Researcher: The target is the HTH-type transcriptional regulator SinR from Bacillota: MDDLNYNVAVNLKRIRREKGMSLEGMAEQTGVSKSMLAQIEKGIANPSLGVIGKIIGGLHIEFQELIEDVSPGSRLVHIKEMEPTKEVRGKYKIWNCFPYENNCVAKIYRIDMEPGAEYTGSSQGKKARAYISVLEGEVKIRCGEEAYLVGKEDVFCLEMDRQHSYRNDTAKRISLICFFPDCHKRY

The starting design is an 88-residue minibinder: SDEYERQQRRYENILINNYIPNPFLRRLFRRFVRELRRKGIRARSASRLLINFIDYIRRQFESKEDMRRAFRRHGLGEEFENIFARDF

Modelled complex:
Amino acid sequence: MDDLNYNVAVNLKRIRREKGMSLEGMAEQTGVSKSMLAQIEKGIANPSLGVIGKIIGGLHIEFQELIEDVSPGSRLVHIKEMEPTKEVRGKYKIWNCFPYENNCVAKIYRIDMEPGAEYTGSSQGKKARAYISVLEGEVKIRCGEEAYLVGKEDVFCLEMDRQHSYRNDTAKRISLICFFPDCHKRY
Amino acid sequence: SDEYERQQRRYENILINNYIPNPFLRRLFRRFVRELRRKGIRARSASRLLINFIDYIRRQFESKEDMRRAFRRHGLGEEFENIFARDF
């Protein structure tokens, strides 16, 4: 999902609710099918400029109202409603929790790992660090020659200036959160 | 440098592939992008690049009526006027 798709999805839903409209009512006002509007609000469909033009015309709003960046105020993300940004079936899933923030001071990822799964990261250069908190289970983290067992009561700072890996040596799924303090590419 | 160029091409591809299906608008978009590259101008997001493109289109026509005629010749109906002509 790109930033334009996200902006349209969030802004359209907000505007529809502010105007007190159902999806069906909005379809009648805009000439865009109810199914298409629902998909747009869910972020599933990328509306063409023609579809965007019908929406803003029918709702009597300005183009920028639909396209503008969503306010960066307090936000709640429901991971259960998101598709993973990376998935290796039977091994692990990764979600970028705030994928649309271009000027953020940190990247935040959720990682679920199946029993026996391993993810190996390459060096990310000097001063690259991640902070790891475990939501469920226990993850084995290797960093260079050292290994650490990180669990629910622990907070771990991973130096990513060298090879590192995450491993689930347990019989249950692990869930963890990774914080990357700057906006450069991570892993 | 390479990171910025890769990012700009990503935004360009997002717009051309997912949002701009009309051949006439695609030709104008490609011209716009070439001018940005020549001038060293970069957008921070696909949304910002799209907003800048709309401003670019508005500047290509001397009047709202000239724009409407060109759009009609190229199969661009009233819905495109809602985007490009409203703030003319």
């Amino acid at each position: 999902m790109d930033d334009l798709n996200y902006n349209v999805a969030v802004n359209l839903k907000r505007i529809r609710r502010e105007k007190g409209m159902s999806l069906e009512g909005m379809a009648e006002q805009t000439g865009v099918s109810k199914s298409m509007l629902a998909q747009i609000e869910k972020g599933i469909a990328n509306p063409s400029l023609g579809v965007i033009g019908k929406i803003i015309g029918g709702l009597h709003i300005e183009f920028q109202e639909l396209i503008e960046d969503v306010s960066p105020g307090s936000r709640l993300v429901h991971i259960k409603e998101m598709e993973p940004t990376k998935e290796v079936r039977g091994k692990y899933k990764i979600w970028n929790c705030f994928p649309y923030e271009n000027n953020c001071v940190a990247k935040i990822y959720r990682i679920d790992m199946e029993p026996g799964a391993e993810y190996t990261g390459s060096s990310q250069g000097k001063k690259a660090r991640a902070y790891i908190s475990v939501l469920e289970g226990e993850v084995k983290i290797r960093c260079g020659e050292e290994a650490y067992l990180v669990g629910k009561e622990d907070v771990f700072c991973l130096e990513m200036d060298r090879q590192h890996s995450y491993r689930n040596d347990t019989a249950k799924r692990i869930s963890l959160i990774c914080f990357f303090p700057d906006c450069h590419k991570r892993y | 440098s390479d990171e910025y160029e890769r990012q700009q091409r990503r935004y360009e591809n997002i717009l051309i592939n997912n949002y701009i299906p009309n051949p006439f608008l695609r030709r104008l978009f490609r011209r716009f992008v070439r001018e940005l590259r020549r001038k060293g101008i970069r957008a921070r997001s696909a949304s910002r690049l799209l907003i800048n493109f709309i401003d670019y289109i508005r500047r290509q026509f001397e009047s709202k009526e000239d724009m409407r005629r060109a759009f009609r010749r190229h199969g661009l109906g009233e819905e495109f006027e809602n985007i490009f002509a409203r703030d003319f």

Where does it sit on the target?

Modeller: Binder Tyr19, in helix 1, lies between the target's N-terminus and the loop around target Asn46. Binder helix 3 begins at target Asp3 and runs past Leu4, Phe63 and Ile67, while binder helix 5 covers the target helix spanning Leu49 to Gly57. All structures and effects here come from computation, with none measured by experiment.

Researcher: What does R44Y do, in the binder loop before helix 3?

Modeller: It is predicted to be neutral, so the starting design remains the current lead. The arginine only grazes target Asn102 and Asn103, and the tyrosine only grazes Asp69. Nearby, binder Ser45 and Ser47 lose their hydrogen bonds to target Asp3 but reach Asp69 and Ile67 respectively, which may compensate.

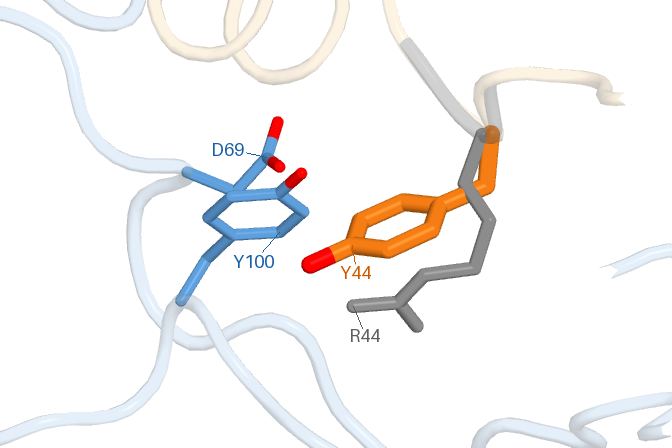
R44Y near target Asp69 and Tyr100, with the old side chain gray, the new one orange and target residues blue. Throughout, dashed lines are the polar contacts of just the one model drawn; some don't hold up in repeat predictions, and the text doesn't count them.

Researcher: And A46V, at the start of helix 3?

Modeller: The modelled interface improves, and this candidate becomes the current lead. Valine keeps the backbone hydrogen bond to target Asp3 and adds packing against Leu4. Its branched side chain probably covers nonpolar surface that alanine is too small to reach.

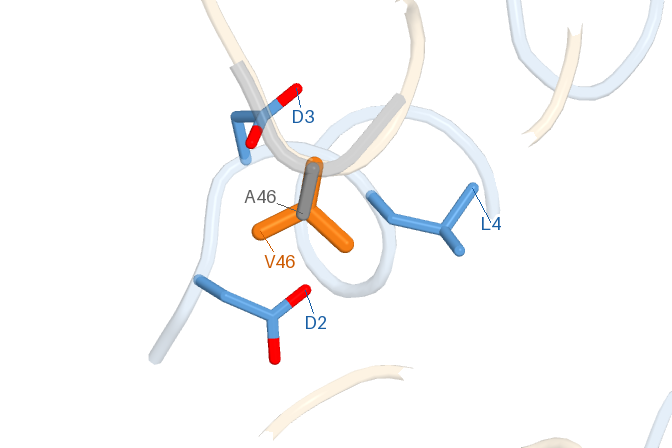
A46V beside target Asp2, Asp3 and Leu4.

Researcher: How does E79D fare in helix 5?

Modeller: It comes out behind in the prediction. Glutamate lies along target Gly50, Gly53 and Lys54, whereas aspartate touches only Lys54. The binder shifts, and its Arg86 loses a hydrogen bond to the backbone of target Ile61. Since the charge is unchanged, shorter reach is a plausible cause.

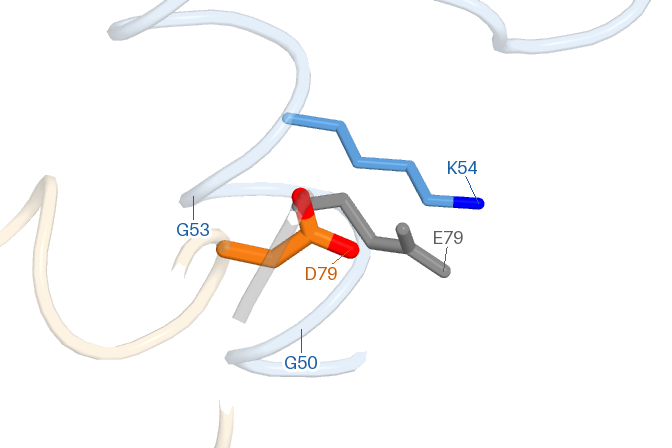
E79D with target Gly50, Gly53 and Lys54.

Researcher: What about I51D in helix 3?

Modeller: That candidate is level with the current lead by the score and is not kept. Aspartate retains the isoleucine's contact with target Ile67 and adds a hydrogen bond to Gln64. Burying a charge is usually costly, so this position is probably partly exposed to water.

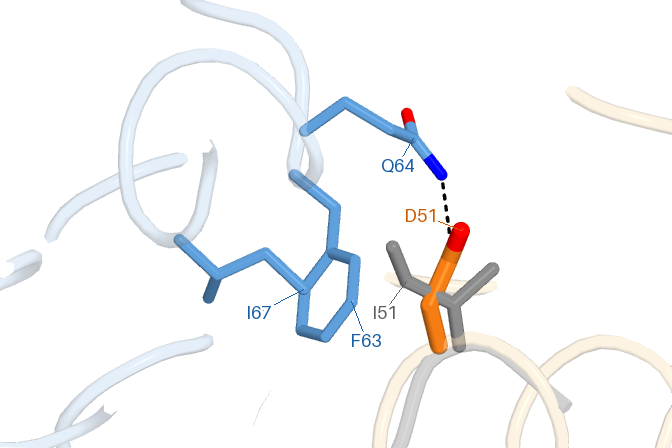
I51D with target Phe63, Gln64 and Ile67.

Researcher: What happens with I83T and D87G together in helix 5?

Modeller: They are predicted to destabilize the complex greatly. Binder Ile83 rests against target Leu49, Gly53 and Phe63, and the smaller, more polar threonine keeps only Phe63. Glycine at 87 removes a negative charge near target Glu62 but makes no lasting contact. Lost nonpolar packing is a likely cause, though this pair alone cannot separate the edits.

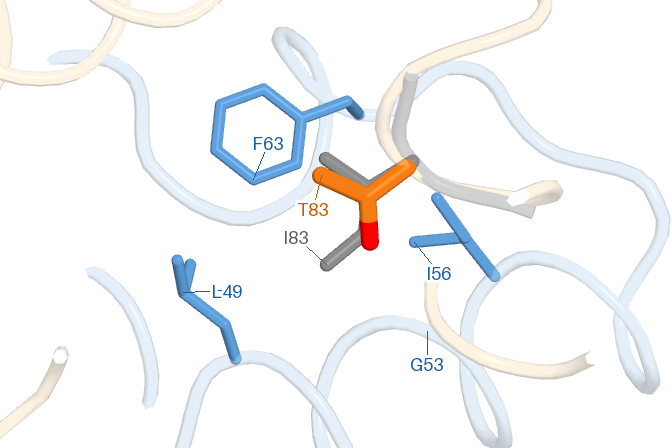
I83T with target Leu49, Gly53, Ile56 and Phe63.

Researcher: And L15Y in helix 1, combined with D87E?

Modeller: This candidate is far inferior by the score. Binder position 15 goes from brushing target Leu4 to brushing Leu49, and glutamate at 87 leaves a like charge near target Glu62. Binder Tyr19 loses its hydrogen bonds to target Asn46 and the Asn5 backbone, bonding to the Asn5 side chain instead. That disturbance may matter, but neither edit can be singled out.

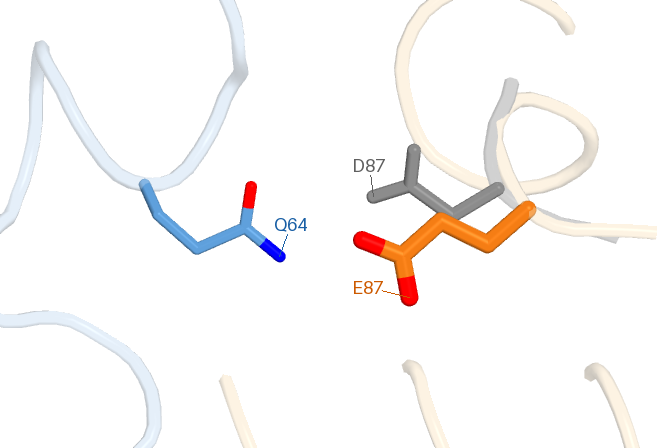
D87E near target Gln64.

Researcher: What does S47Q do, early in helix 3?

Modeller: It is predicted to be strongly deleterious. Serine hydrogen-bonds to target Asp3 and Asn7, and its backbone also bonds to Asp3. Glutamine trades these for contact with target Leu4 and a hydrogen bond to Asp69, while binder Val46 loses its own backbone bond to Asp3. Aspartate suits the free backbone NH groups at a helix's start, and breaking that arrangement probably explains the cost.

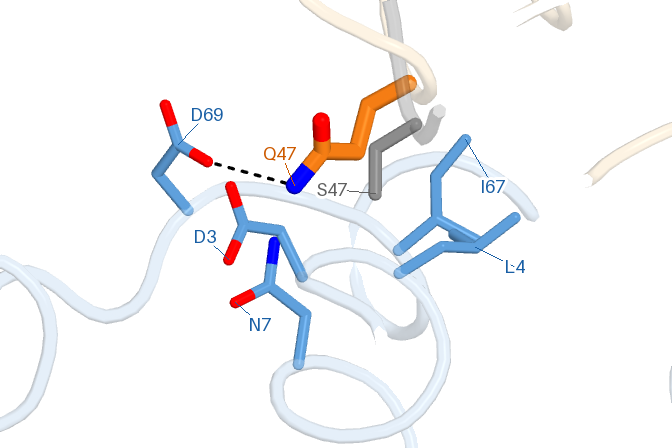
S47Q with target Asp3, Leu4, Asn7, Ile67 and Asp69.

Researcher: How about L50I in helix 3 with F80M in helix 5?

Modeller: The modelled interface deteriorates. Binder position 50 keeps target Phe63 but loses Leu4 and Leu49, and position 80 keeps Leu49 but loses Gly50. New salt bridges from binder Lys39 and Arg59 to target Glu83 do not make up the difference. Both replacements are nonpolar, suggesting that shape matters at one or both positions.

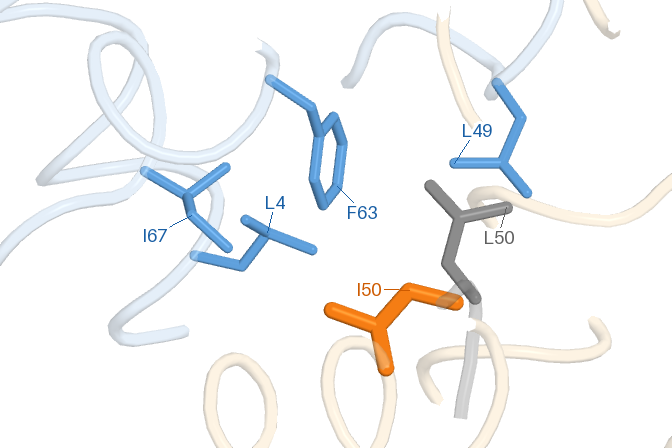
L50I with target Leu4, Leu49, Phe63 and Ile67.

Researcher: What does D87G do alone?

Modeller: The prediction is essentially unchanged, and the current lead stays. Glycine makes no lasting target contact, and removing the charge near target Glu62 brings no evident gain. This points to I83T as the source of the large loss when the two are paired.

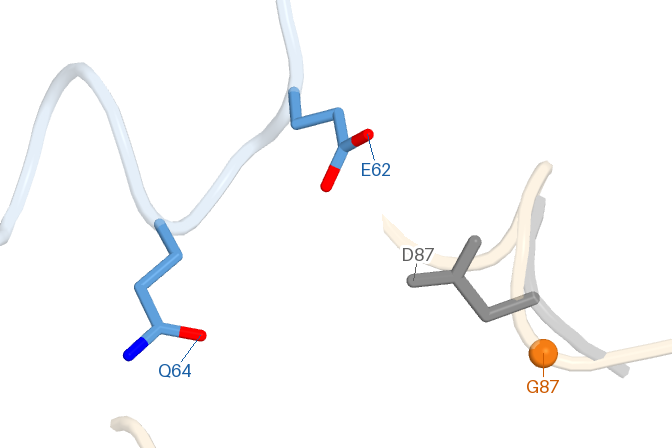
D87G near target Glu62 and Gln64.

Researcher: And S47K with I54V, both in helix 3?

Modeller: Together they are predicted to be neutral, and neither is carried forward. Lysine loses the serine's side-chain hydrogen bonds but keeps the backbone bond to target Asp3, touches Ile67 and forms a salt bridge with Asp69. Valine at 54 still meets target Phe63, and other binder residues gain contacts with target Glu81 and Glu83. The retained backbone bond and new charge pair may explain why this candidate fares better than S47Q.

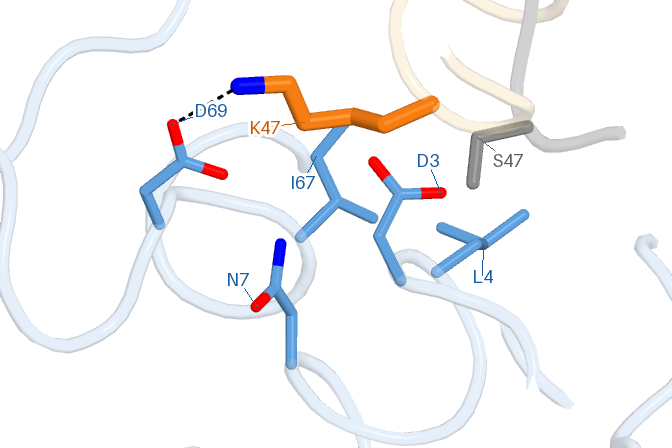
S47K with target Asp3, Leu4, Asn7, Ile67 and Asp69.

Researcher: What is the effect of R86T in helix 5?

Modeller: It is predicted to destabilize the complex. Arginine donates a hydrogen bond to the backbone of target Ile61, whereas threonine has no persistent contact, and the binder shifts. Threonine is presumably too short to span that gap.

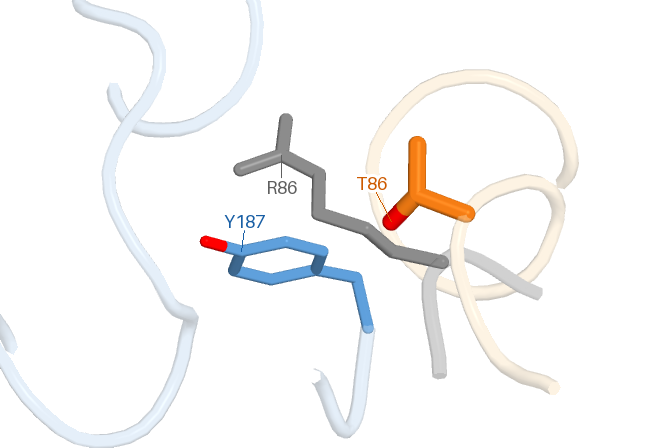
R86T shown with target Tyr187.

Researcher: And I83K?

Modeller: It is inferior by the score. Lysine touches target Gly57 in place of Leu49, Gly53 and Phe63. Binder Leu50 also loses target Phe63, and binder Asn82 loses its hold on target Gly53. The charged side chain seems to avoid the nonpolar patch and unsettle its neighbours.

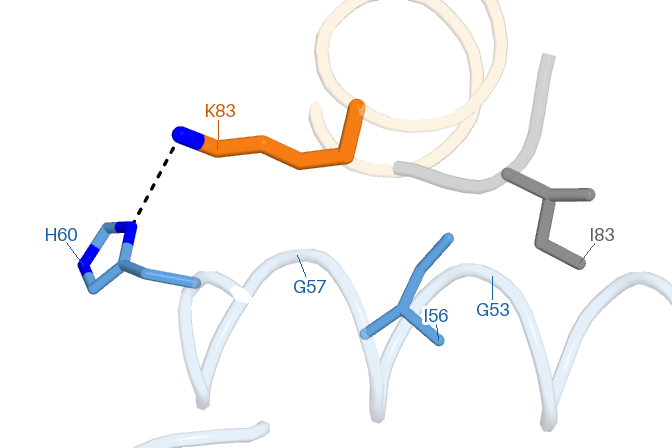
I83K with target Gly53, Ile56, Gly57 and His60.

Researcher: What about L25H in helix 2 with E79F?

Modeller: The pair comes out ahead in the prediction and joins A46V in the current lead. Histidine settles against target Leu49, which leucine only skims. Phenylalanine gives up the glutamate's contacts with target Gly50, Gly53 and Lys54 and also meets Leu49. Binder Ile83 swaps target Leu49 for Ile56, and binder Ser47 gains packing with target Leu4 and a hydrogen bond to its backbone. The rings may bury Leu49 better, though neither edit can take the credit alone.

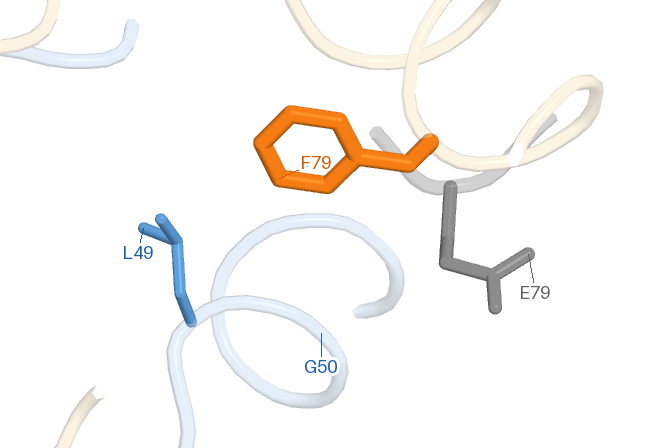
E79F beside target Leu49 and Gly50.

Researcher: How does R58M in helix 3 fare with I83S?

Modeller: The modelled interface deteriorates sharply. Binder position 58 has no lasting target contact either way. Serine at 83 merely grazes target Ile56, where isoleucine fits against Gly53, Ile56 and Phe63. The binder shifts and gains some polar contacts, but its Tyr19, Pro21 and His25 lose contacts at target Ser48 and Leu49. I83S is the likelier cause, in line with the other polar replacements there, but it is not isolated.

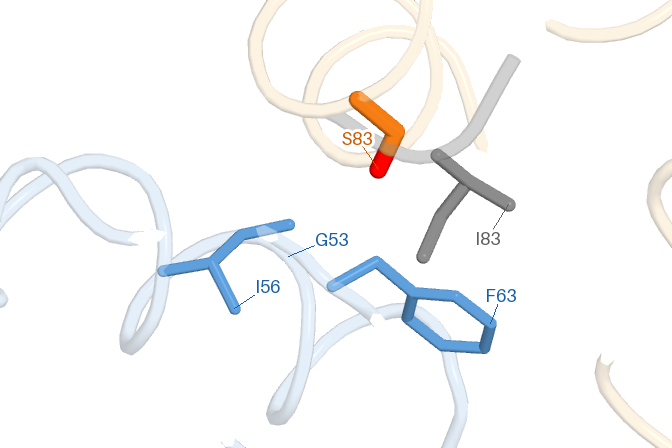
I83S with target Gly53, Ile56 and Phe63.

Researcher: And S45F, in the loop before helix 3, with L50V?

Modeller: That candidate falls far behind in the prediction. In the current lead, binder Ser45 hydrogen-bonds to target Asp3, and binder Leu50 touches target Leu4 and Phe63. Phenylalanine has no hydroxyl and valine is shorter than leucine, but the candidate cannot be placed reliably on the target, so its contacts cannot explain the loss.

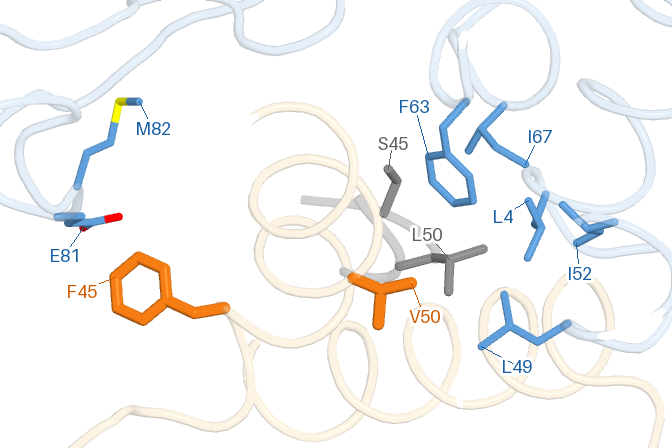
L50V and S45F overlaid on the earlier design's pose, with target residues including Leu4, Leu49, Phe63 and Ile67.

Researcher: What does I51V do?

Modeller: It makes no appreciable difference to the score and is not kept. Valine preserves the contacts with target Phe63 and Ile67 and adds Tyr100. Together with I51D, this suggests a tolerant position.

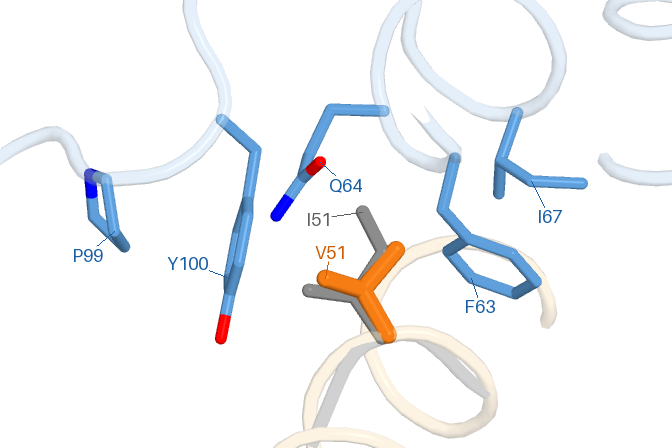
I51V with target Phe63, Gln64, Ile67, Pro99 and Tyr100.

Researcher: And Y19H in helix 1 with the loop edit R44N?

Modeller: They come out about even in the prediction, so the current lead stands. Although the binder shifts, histidine keeps the hydrogen bond to target Asp2, the packing against Leu4 and Asn46, and the backbone pairing with Leu49. It loses hydrogen bonds to target Asn46 and Asn5 but gains one to the Pro47 backbone. Binder position 44 remains marginal, so another polar ring appears able to do much of the tyrosine's work.

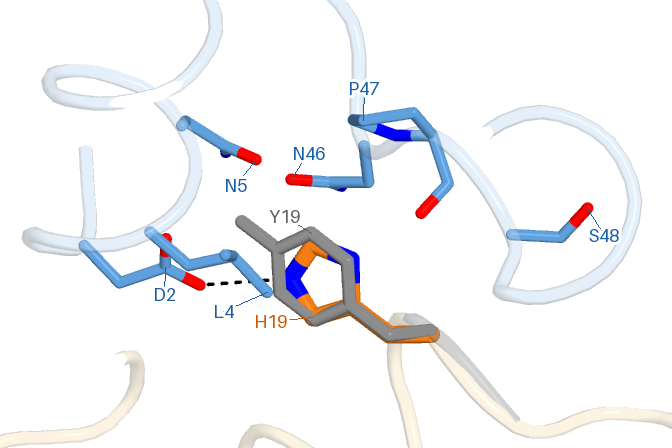
Y19H with target Asp2, Leu4, Asn5, Asn46, Pro47 and Ser48.

Researcher: Which design is best overall?

Modeller: The one carrying L25H, A46V and E79F is far superior to the start by the score, and its interface is predicted with confidence. Its sequence is: SDEYERQQRRYENILINNYIPNPFHRRLFRRFVRELRRKGIRARSVSRLLINFIDYIRRQFESKEDMRRAFRRHGLGEFFENIFARDF

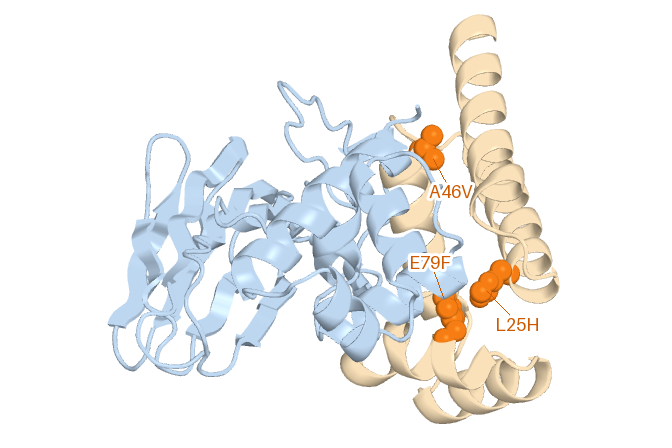
The final complex, with the target pale blue, the binder pale orange and the side chains changed by L25H, A46V and E79F as orange spheres.

Researcher: What does this target want from a binder?

Modeller: The predictions favor close-fitting cover over target Leu4, Leu49, Ile56 and Phe63. On the binder, that means valine at 46, isoleucine at 83, and His25 with Phe79, which are supported only as a pair. Leucine at 50 also looks worth keeping, though it is only ever changed alongside another residue.

Around that patch, they favor a helix 3 start whose backbone bonds to target Asp3, with Ser47 adding side-chain bonds, a long hydrogen-bond donor such as Arg86 for the backbone of target Ile61, and a polar ring at binder position 19. Binder positions 44, 51 and 87 allow some variation. The predictions argue against polar or charged side chains at 83, glutamine at 47, and shortening to aspartate at 79 or threonine at 86.